The target is a bacterial KTSC domain-containing protein.

Target sequence: MPYFDSTAIRRAEYEPSTRTLTIWFVGNGDPYDYPAVPSAVFDGLCRADSQGQFFNACIRDVYPGRRRVRPRRPGKRPHPRSPT

Starting nanobody: QVQLVESGGGVVQPGRSLRLSCAASGFSSKYSLVGWYRQAPGKQRELVASIIPSLDVFNYADSVKGRFTISRDNSKNTMYLQMNSLKPEDTAVYYCAKREVTKDGDAKLYWGQGTQVTVSS

The two are predicted to dock like this:
């Protein structure tokens, strides 16, 4: 099975009080939450020459990531009465 | 090529100590993670302790904090797990592991053969 090495990260956020790392991947609408991530790991991600390679080596499958599911999908919605 | 060889498992009484060793070769990539996992009967394999060598970041499962210490000796390419105050719930097969990023950017996870630790009275 082929493995794609380009894990592209669009955005990452870290909440120190819960130690939760949230990552938005390119081409994916919903982010992933990684619990129990030390702040030094987030700092390492931010400083990495390749954030995708750092993620694959040090975060992926090390912290149990959970896709954040929303009750309603954001995005373009037809408006029944839109003037545009 | 990454190769991992564990040793040091055995049968011990509760409250005793064991030291596991993992002889490893191929710590070559810029980003890697090395660590110990364990698998108890009927359970999923779980992380026990890890090091991100490039950052000197250590991580421990809550169930072993204060009792287990991961360390390494770079001159021997050897990683250790010092296990103190062992409890029957620590009974498992312990695996050393290395996650390494190849030139293609893939993350490859390498496992040792496993070493049995049994804690019983």
């Amino acid at each position: 099975m082929p493995y794609f090495d380009s894990t592209a990260i669009r955005r990452a956020e870290y909440e120190p009080s819960t130690r939760t790392l949230t990552i938005w991947f390119v081409g994916n609408g919903d982010p992933y939450d990684y619990p129990a991530v030390p702040s030094a790991v987030f700092d390492g991600l931010c400083r990495a020459d390749s954030q995708g390679q750092f993620f694959n080596a040090c975060i992926r499958d090390v912290y149990p990531g959970r896709r954040r599911v929303r009750p309603r999908r954001p995005g373009k919605r037809p408006h029944p009465r839109s003037p545009t | 090529q990454v190769q991992l060889v564990e040793s040091g498992g055995g049968v011990v009484q509760p409250g005793r100590s064991l030291r596991l060793s993992c002889a490893a070769s191929g710590f070559s990539s810029k980003y890697s993670l090395v660590g110990w996992y364990r698998q108890a009967p009927g359970k999923q394999r779980e992380l026990v302790a890890s090091i991100i060598p490039s950052l000197d970041v250590f991580n421990y499962a809550d169930s072993v904090k204060g009792r287990f210490t991961i360390s390494r000796d770079n001159s021997k390419n050897t990683m250790y797990l010092q296990m103190n105050s062992l409890k029957p719930e620590d009974t498992a097969v312990y695996y050393c592991a290395k996650r390494e990023v190849t030139k293609d950017g893939d993350a490859k996870l390498y496992w040792g053969q496993g070493t049995q630790v049994t804690v019983s009275s």

All structures and binding changes here are computed predictions, not measurements.

The binder's Tyr31, in CDR1, rests against target Ala48, Gln53 and Phe54 and hydrogen-bonds to the Asp49 backbone, while its Leu33 meets target Cys58 and Val62. Is binding preserved, improved or reduced after Tyr31Asn/Leu33Pro? Reduced, the prediction says, so the starting design remains the reference, our best so far. The candidate has no reliable placement, but losing an aromatic ring and constraining the backbone with proline could both hurt.

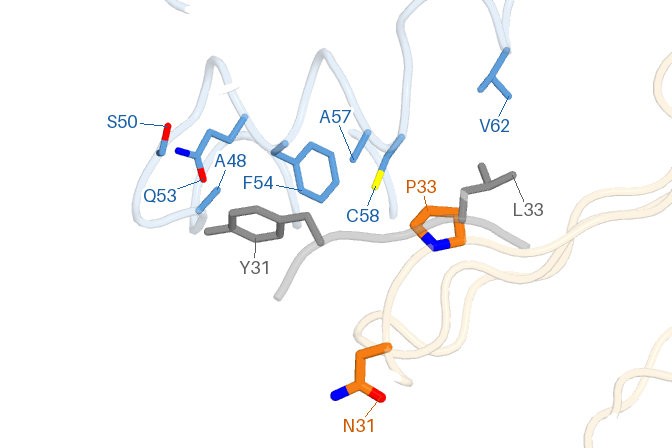
Tyr31Asn/Leu33Pro laid onto the earlier pose near target Gln53, Phe54 and Val62, with old side chains gray, new ones orange and target residues blue. In every panel, a dashed line is a polar contact in that particular model; the text goes by what most predictions agree on, which may be fewer bonds.

Binder Val57 grazes target Ala40 and Val41. In CDR3, Val101 touches target Gln53 and Ala57, and binder Ala107 touches target Asn56. How does Val57Tyr/Val101His/Ala107Lys rate? Harmful, by prediction. The binding geometry is uncertain, though three larger, more polar side chains may be hard to accommodate.

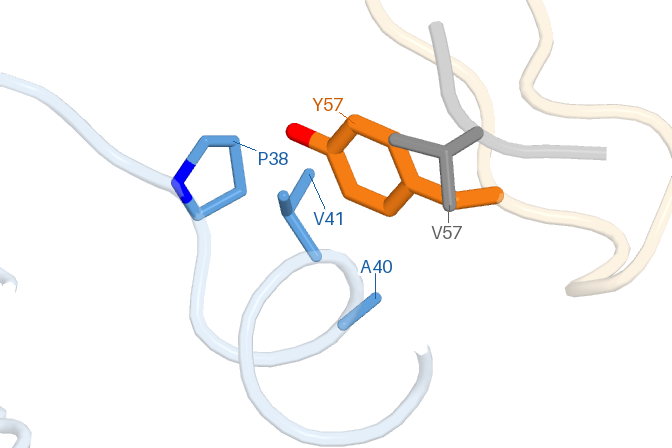
Val57Tyr beside target Pro38, Ala40 and Val41.

Binder Arg99 lies against target Ala57 and hydrogen-bonds to the Arg60 backbone, and binder Val101 shares that alanine. Might Arg99Tyr/Val101Leu bind more poorly? Yes, poorer binding is expected. No dependable complex emerges, but a rigid tyrosine may be unable to reach the backbone as flexible arginine does.

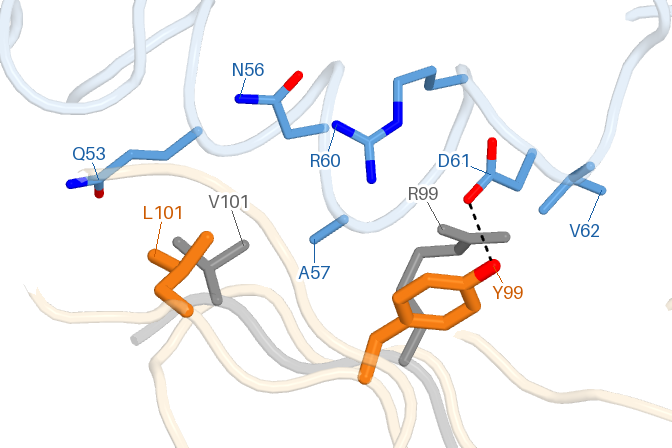
Arg99Tyr/Val101Leu near target Gln53, Ala57 and Arg60.

Tyr31Leu/Asp106Trp replaces the binder's ring against target Phe54 and its aspartate against target Tyr3. Is that tolerated without loss of affinity? No, predicted affinity falls, and the new contacts are unclear. Leucine is hydrophobic but lacks tyrosine's flat face, which may matter, although the bulky tryptophan could equally be responsible.

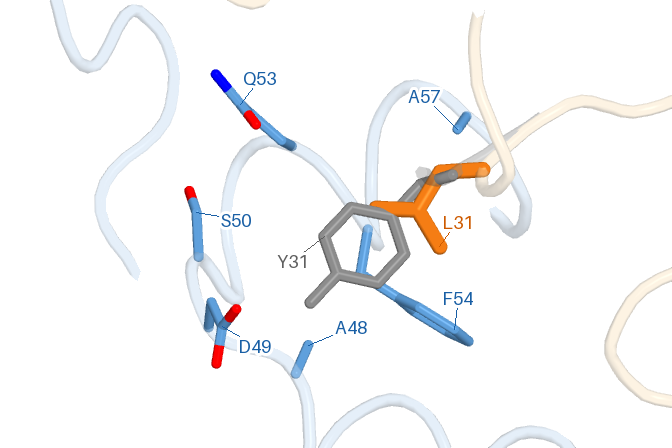
Tyr31Leu among target Ala48, Asp49, Gln53 and Phe54.

In CDR2, binder Ile52 touches target Cys58, next to the Ala57 that binder Arg99 contacts. Would dropping Ile52Leu/Arg99Ser from the panel mean missing a better binder? No, modelled binding declines. The candidate cannot be placed with confidence, but serine is probably too short to reach the target's Arg60 backbone.

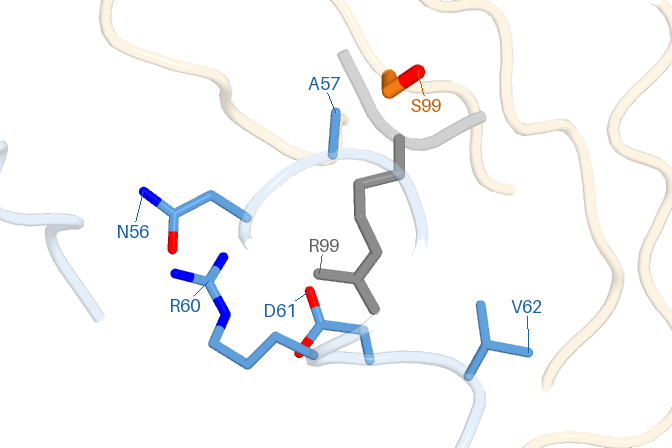
Arg99Ser near target Asn56, Ala57 and Arg60.

Binder Val57 only skims target Ala40 and Val41, while binder Gly105 makes a backbone hydrogen bond to target Asn56. Does Val57Met/Gly105Tyr compromise recognition? Yes, predicted recognition suffers, with no trustworthy pose to inspect. Glycine allows backbone shapes that other residues resist, and CDR3 may need that freedom.

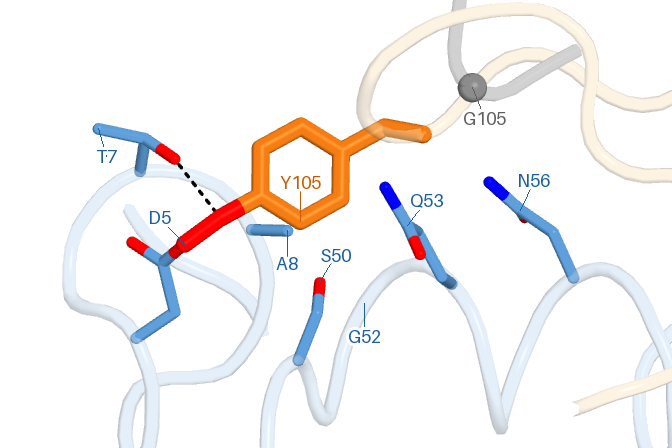
Gly105Tyr near target Gly52, Gln53 and Asn56.

Binder Ser54 has no consistent partner, whereas binder Arg99 engages target Ala57 and Arg60. Does Ser54Ile/Arg99Lys preserve, improve or reduce binding? It improves predicted binding and becomes the reference. Lys99 keeps both contacts and adds a hydrogen bond to the target's Asn56 backbone, although binder Leu33 loses touch with target Cys58. Lysine's compact charged tip plausibly fits between backbone carbonyls near the end of this target helix. Binder Ile54 makes no lasting contact, but could contribute indirectly.

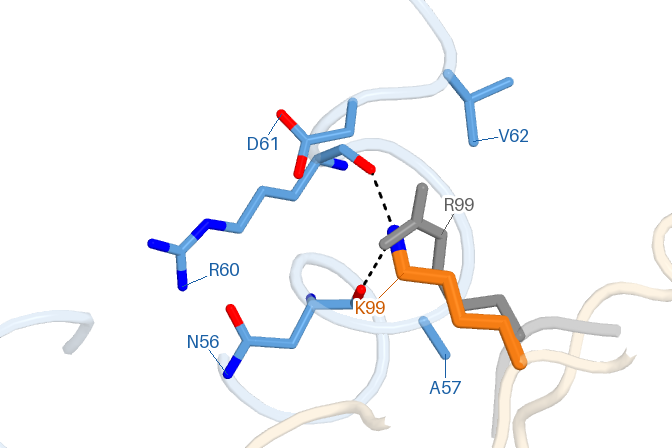
Arg99Lys with target Asn56, Ala57 and Arg60.

In this reference, binder Leu33 touches target Val62, and binder Val101 touches target Gln53. How should we rate Leu33Val/Val101Pro? Most likely harmful, according to the model, so neither swap is kept. Val33 trades target Val62 for Cys58, Pro101 reaches target Gln53 and Ala57, and binder Val57 settles against target Val41. Losing Val62 may outweigh those gains.

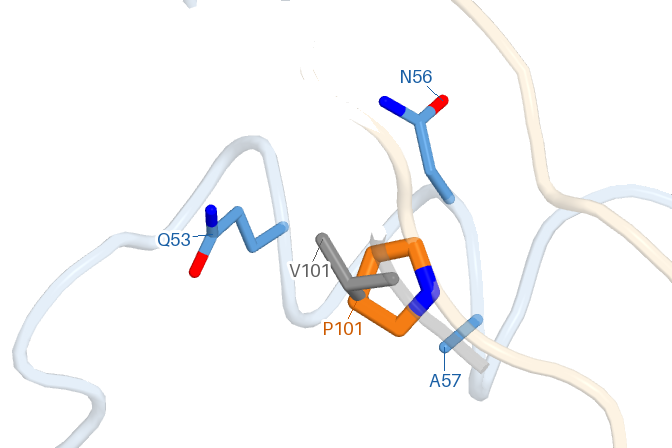
Val101Pro beside target Gln53, Asn56 and Ala57.

Binder Leu55 sits against target Gly44 and Phe54, and binder Val101 against target Gln53. Is Leu55Ile/Val101Pro tolerated without loss of affinity? Yes, and computed affinity even improves, making this the reference. Ile55 keeps target Phe54 and exchanges Gly44 for Val41, while Pro101 again adds target Ala57. Binder Val57 also meets target Val41, and binder Asp106 forms a salt bridge with target Arg60. Since the previous candidate had the same proline, the difference probably lies in isoleucine's fit to this hydrophobic patch, in keeping Leu33, or both.

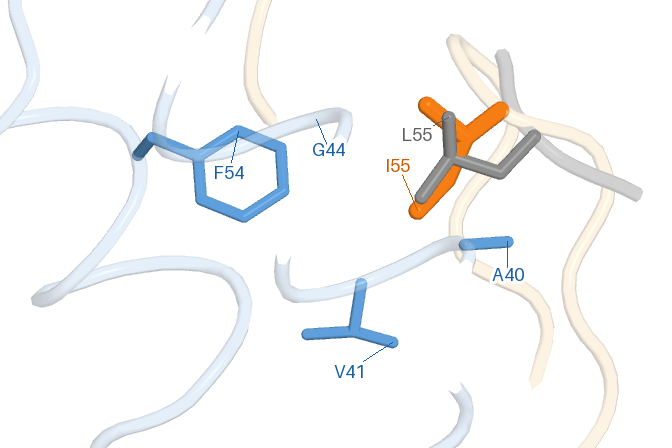
Leu55Ile among target Val41, Gly44 and Phe54.

Binder Val34 has no steady partner, Pro101 covers target Gln53 and Ala57, and binder Asp104 makes a backbone hydrogen bond to target Ser6. Would leaving out Val34Ile/Pro101Val/Asp104Gly mean missing a better binder? Yes, it is predicted to bind better, and it becomes the reference.

The swapped residues explain little: Ile34 has no regular contact, Val101 keeps only target Gln53, and Gly104 just brushes target Tyr3. The salt bridge to target Arg60 also disappears. Elsewhere, however, binder Tyr31 gains another hydrogen bond to target Asp49, and binder Asn59 both leans on and hydrogen-bonds to target Tyr63. The swaps may let the loops settle more favorably.

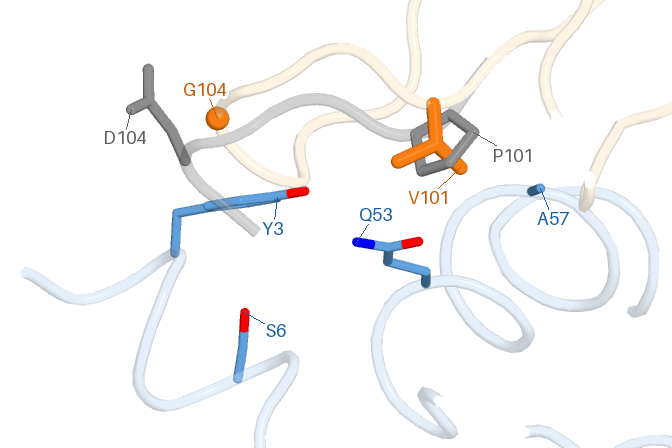
Pro101Val/Asp104Gly with target Tyr3, Ser6, Gln53 and Ala57.

Binder Tyr31 now combines those Asp49 bonds with its seat on target Ala48, Gln53 and Phe54, while binder Ile52 still meets target Cys58. Does Tyr31Trp/Ile52Leu compromise recognition? Yes, severely in the prediction, which finds no convincing arrangement. Tryptophan is larger and lacks tyrosine's hydroxyl, so being aromatic may not suffice, though the leucine could share the blame.

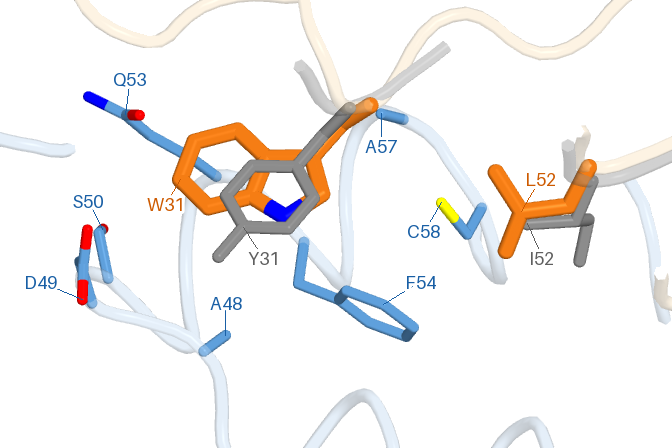
Tyr31Trp/Ile52Leu near target Asp49, Phe54 and Cys58.

Binder Ile55 contacts target Val41 and Phe54, and the binder's restored Val101 contacts target Gln53. Is binding preserved, improved or reduced with Ile55Val/Val101Pro? Roughly preserved in the model, so the reference stands. Val55 touches target Ala40 and Phe54, Pro101 adds target Ala57, and binder Ile54 reaches target Phe54. These additions may compensate for the smaller side chain at 55.

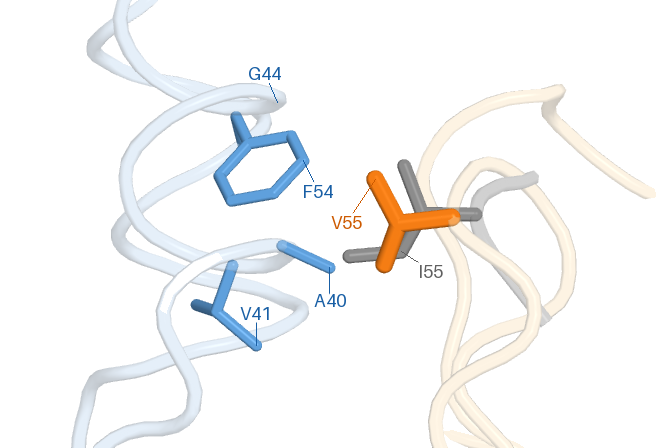
Ile55Val beside target Ala40, Val41 and Phe54.

Binder Ser32 grazes target Ala57 and Cys58, binder Leu33 meets target Val62, and binder Lys99 bonds to the target backbone at Asn56 and Arg60. How does Ser32Gly/Leu33Asp/Lys99Asn rate? Very harmful, by prediction, with the pose left unresolved. Aspartate would put a charge against a hydrophobic valine, and asparagine lacks lysine's reach and charge, so either could be costly.

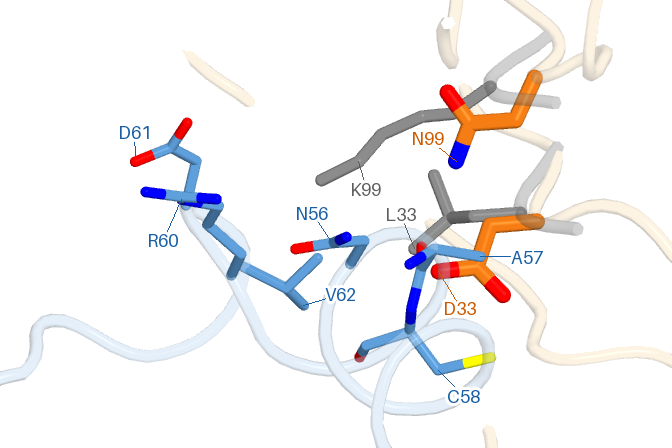
Leu33Asp/Lys99Asn laid onto the earlier pose near target Asn56, Arg60 and Val62.

Ser32Tyr/Ile52Leu changes that same lightly engaged serine and the binder's isoleucine on target Cys58. Might this candidate bind more poorly? Yes, much poorer binding is expected. Tyr32 only brushes target Ala57 and Leu52 still meets target Cys58, so the contacts do not explain the size of the loss.

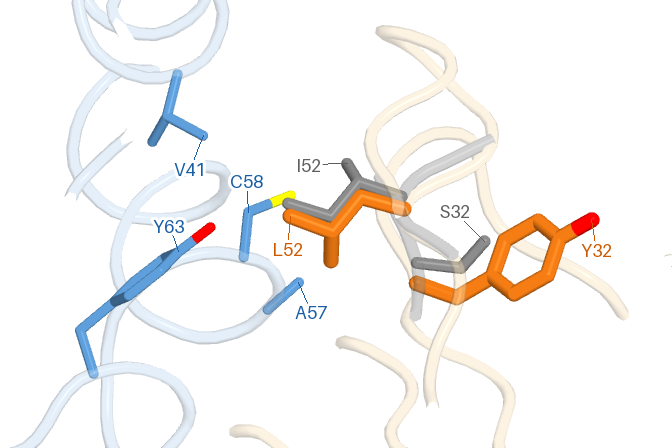
Ser32Tyr/Ile52Leu with target Ala57, Cys58 and Tyr63.

The binder's Tyr31 and Val101 both touch target Gln53, and its Ala107 touches target Asn56. Is Tyr31Val/Val101Ile/Ala107Phe tolerated without loss of affinity? No, predicted affinity drops sharply. The binder shifts, leaving Val31 and Ile101 without stable partners while Phe107 covers target Asn56 and Ala57. Binder Ser32 and Tyr37 gain hydrogen bonds to the target backbone. However, binder Lys30 loses its salt bridge to target Asp49, binder Val57 leaves target Val41, and binder Asn59 loses its hydrogen bond to target Tyr63. Removing the tyrosine may unseat CDR1, or the phenylalanine may push the binder aside.

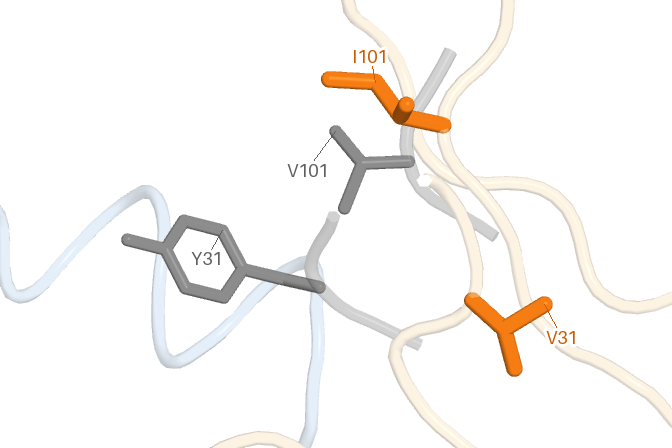
Tyr31Val/Val101Ile with the old binder laid onto the new pose and no target residue close enough to draw.

Tyr31Arg/Leu33Tyr/Ala107Tyr changes binder residues that face target Phe54, Val62 and Asn56, respectively. Would skipping it mean missing a better binder? No, computed binding declines steeply. Tyr33 keeps target Val62 and Tyr107 spans target Asn56 and Ala57, but Arg31 finds no lasting partner. The pose moves, and binder Lys30, Val57 and Asn59 suffer the same losses as before. Both shifted candidates remove Tyr31 and put a ring at 107, so either change could be the cause.

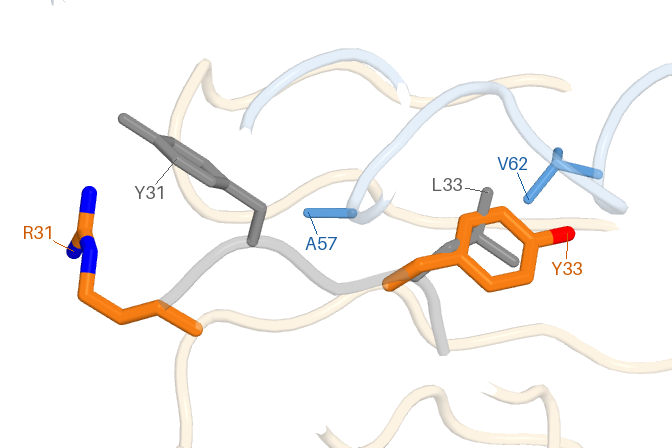
Tyr31Arg/Leu33Tyr near target Ala57 and Val62, with the old binder laid onto the new pose.

Binder Ile55 occupies the target's Val41 and Phe54 patch, and binder Gly105 bonds through its backbone to target Asn56. Does Ile55Arg/Gly105Leu compromise recognition? Yes, the predicted loss is large. Arg55 moves against target Arg47 and bonds to its backbone, bringing two positive charges together. Leu105 keeps the Asn56 bond and adds target Gly52 and Gln53. Binder Ile52 and Val57 gain contacts too, but binder Asn59 no longer rests on target Tyr63. Charge repulsion and the loss of isoleucine's hydrophobic fit probably outweigh the additions.

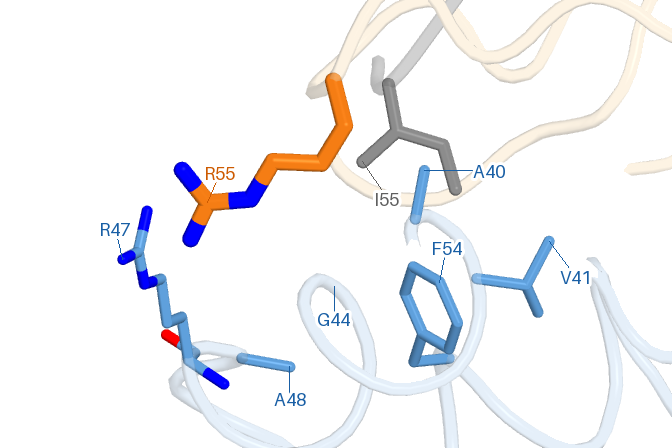
Ile55Arg among target Val41, Arg47 and Phe54.

Ile55Trp/Lys99Gly/Gly104Lys replaces that same binder isoleucine, the lysine bonded to target Asn56 and Arg60, and the glycine skimming target Tyr3. Is binding preserved, improved or reduced? Greatly reduced in the prediction, which offers no secure pose. Glycine cannot supply lysine's side-chain hydrogen bonds, and tryptophan may overfill the hydrophobic patch.

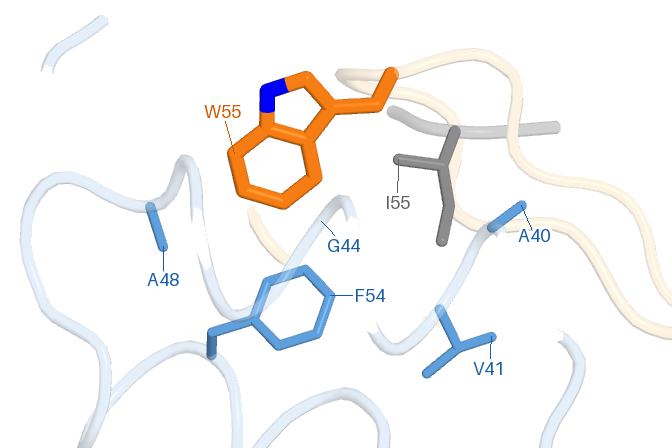
Ile55Trp near target Val41, Gly44 and Phe54.

The best design overall carries Val34Ile/Ser54Ile/Leu55Ile/Arg99Lys/Asp104Gly, with position 101 back at its original valine. Its predicted binding is far better than that of the starting nanobody, and its modelled interface is moderately confident.

Final sequence: QVQLVESGGGVVQPGRSLRLSCAASGFSSKYSLIGWYRQAPGKQRELVASIIPIIDVFNYADSVKGRFTISRDNSKNTMYLQMNSLKPEDTAVYYCAKKEVTKGGDAKLYWGQGTQVTVSS

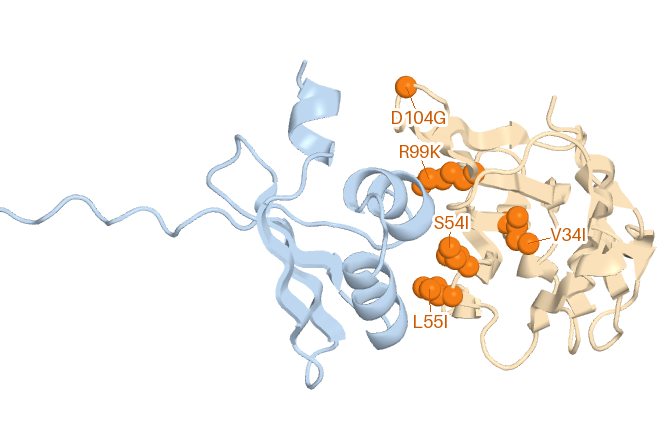
The final complex, with the target pale blue, the binder pale orange and side chains that differ from the start as orange spheres.

So what does this target want? Every swap comes with others, so preferences at single positions are inferences. In CDR1, the predictions favor a positive Lys30 opposite target Asp49, and Tyr31 bonding to that aspartate while its ring covers target Ala48, Gln53 and Phe54. A hydrophobic Leu33 on the binder suits target Val62.

In CDR2, they favor medium-sized, branched hydrophobic side chains: Ile52 on target Cys58, isoleucine or perhaps valine at 55 on target Phe54, and Val57 on target Pro38 and Val41. Binder Asn59 supplies a polar partner for target Tyr63. In CDR3, they favor Lys99 reaching the target backbone at Asn56 and Arg60, a compact valine or proline at 101 against target Gln53, and small Gly105 and Ala107 beside target Asn56.

The predictions argue against replacing the binder's Tyr31, shortening its Lys99, using leucine at 52, putting charge at 33 or 55, or adding bulk at 105 and 107.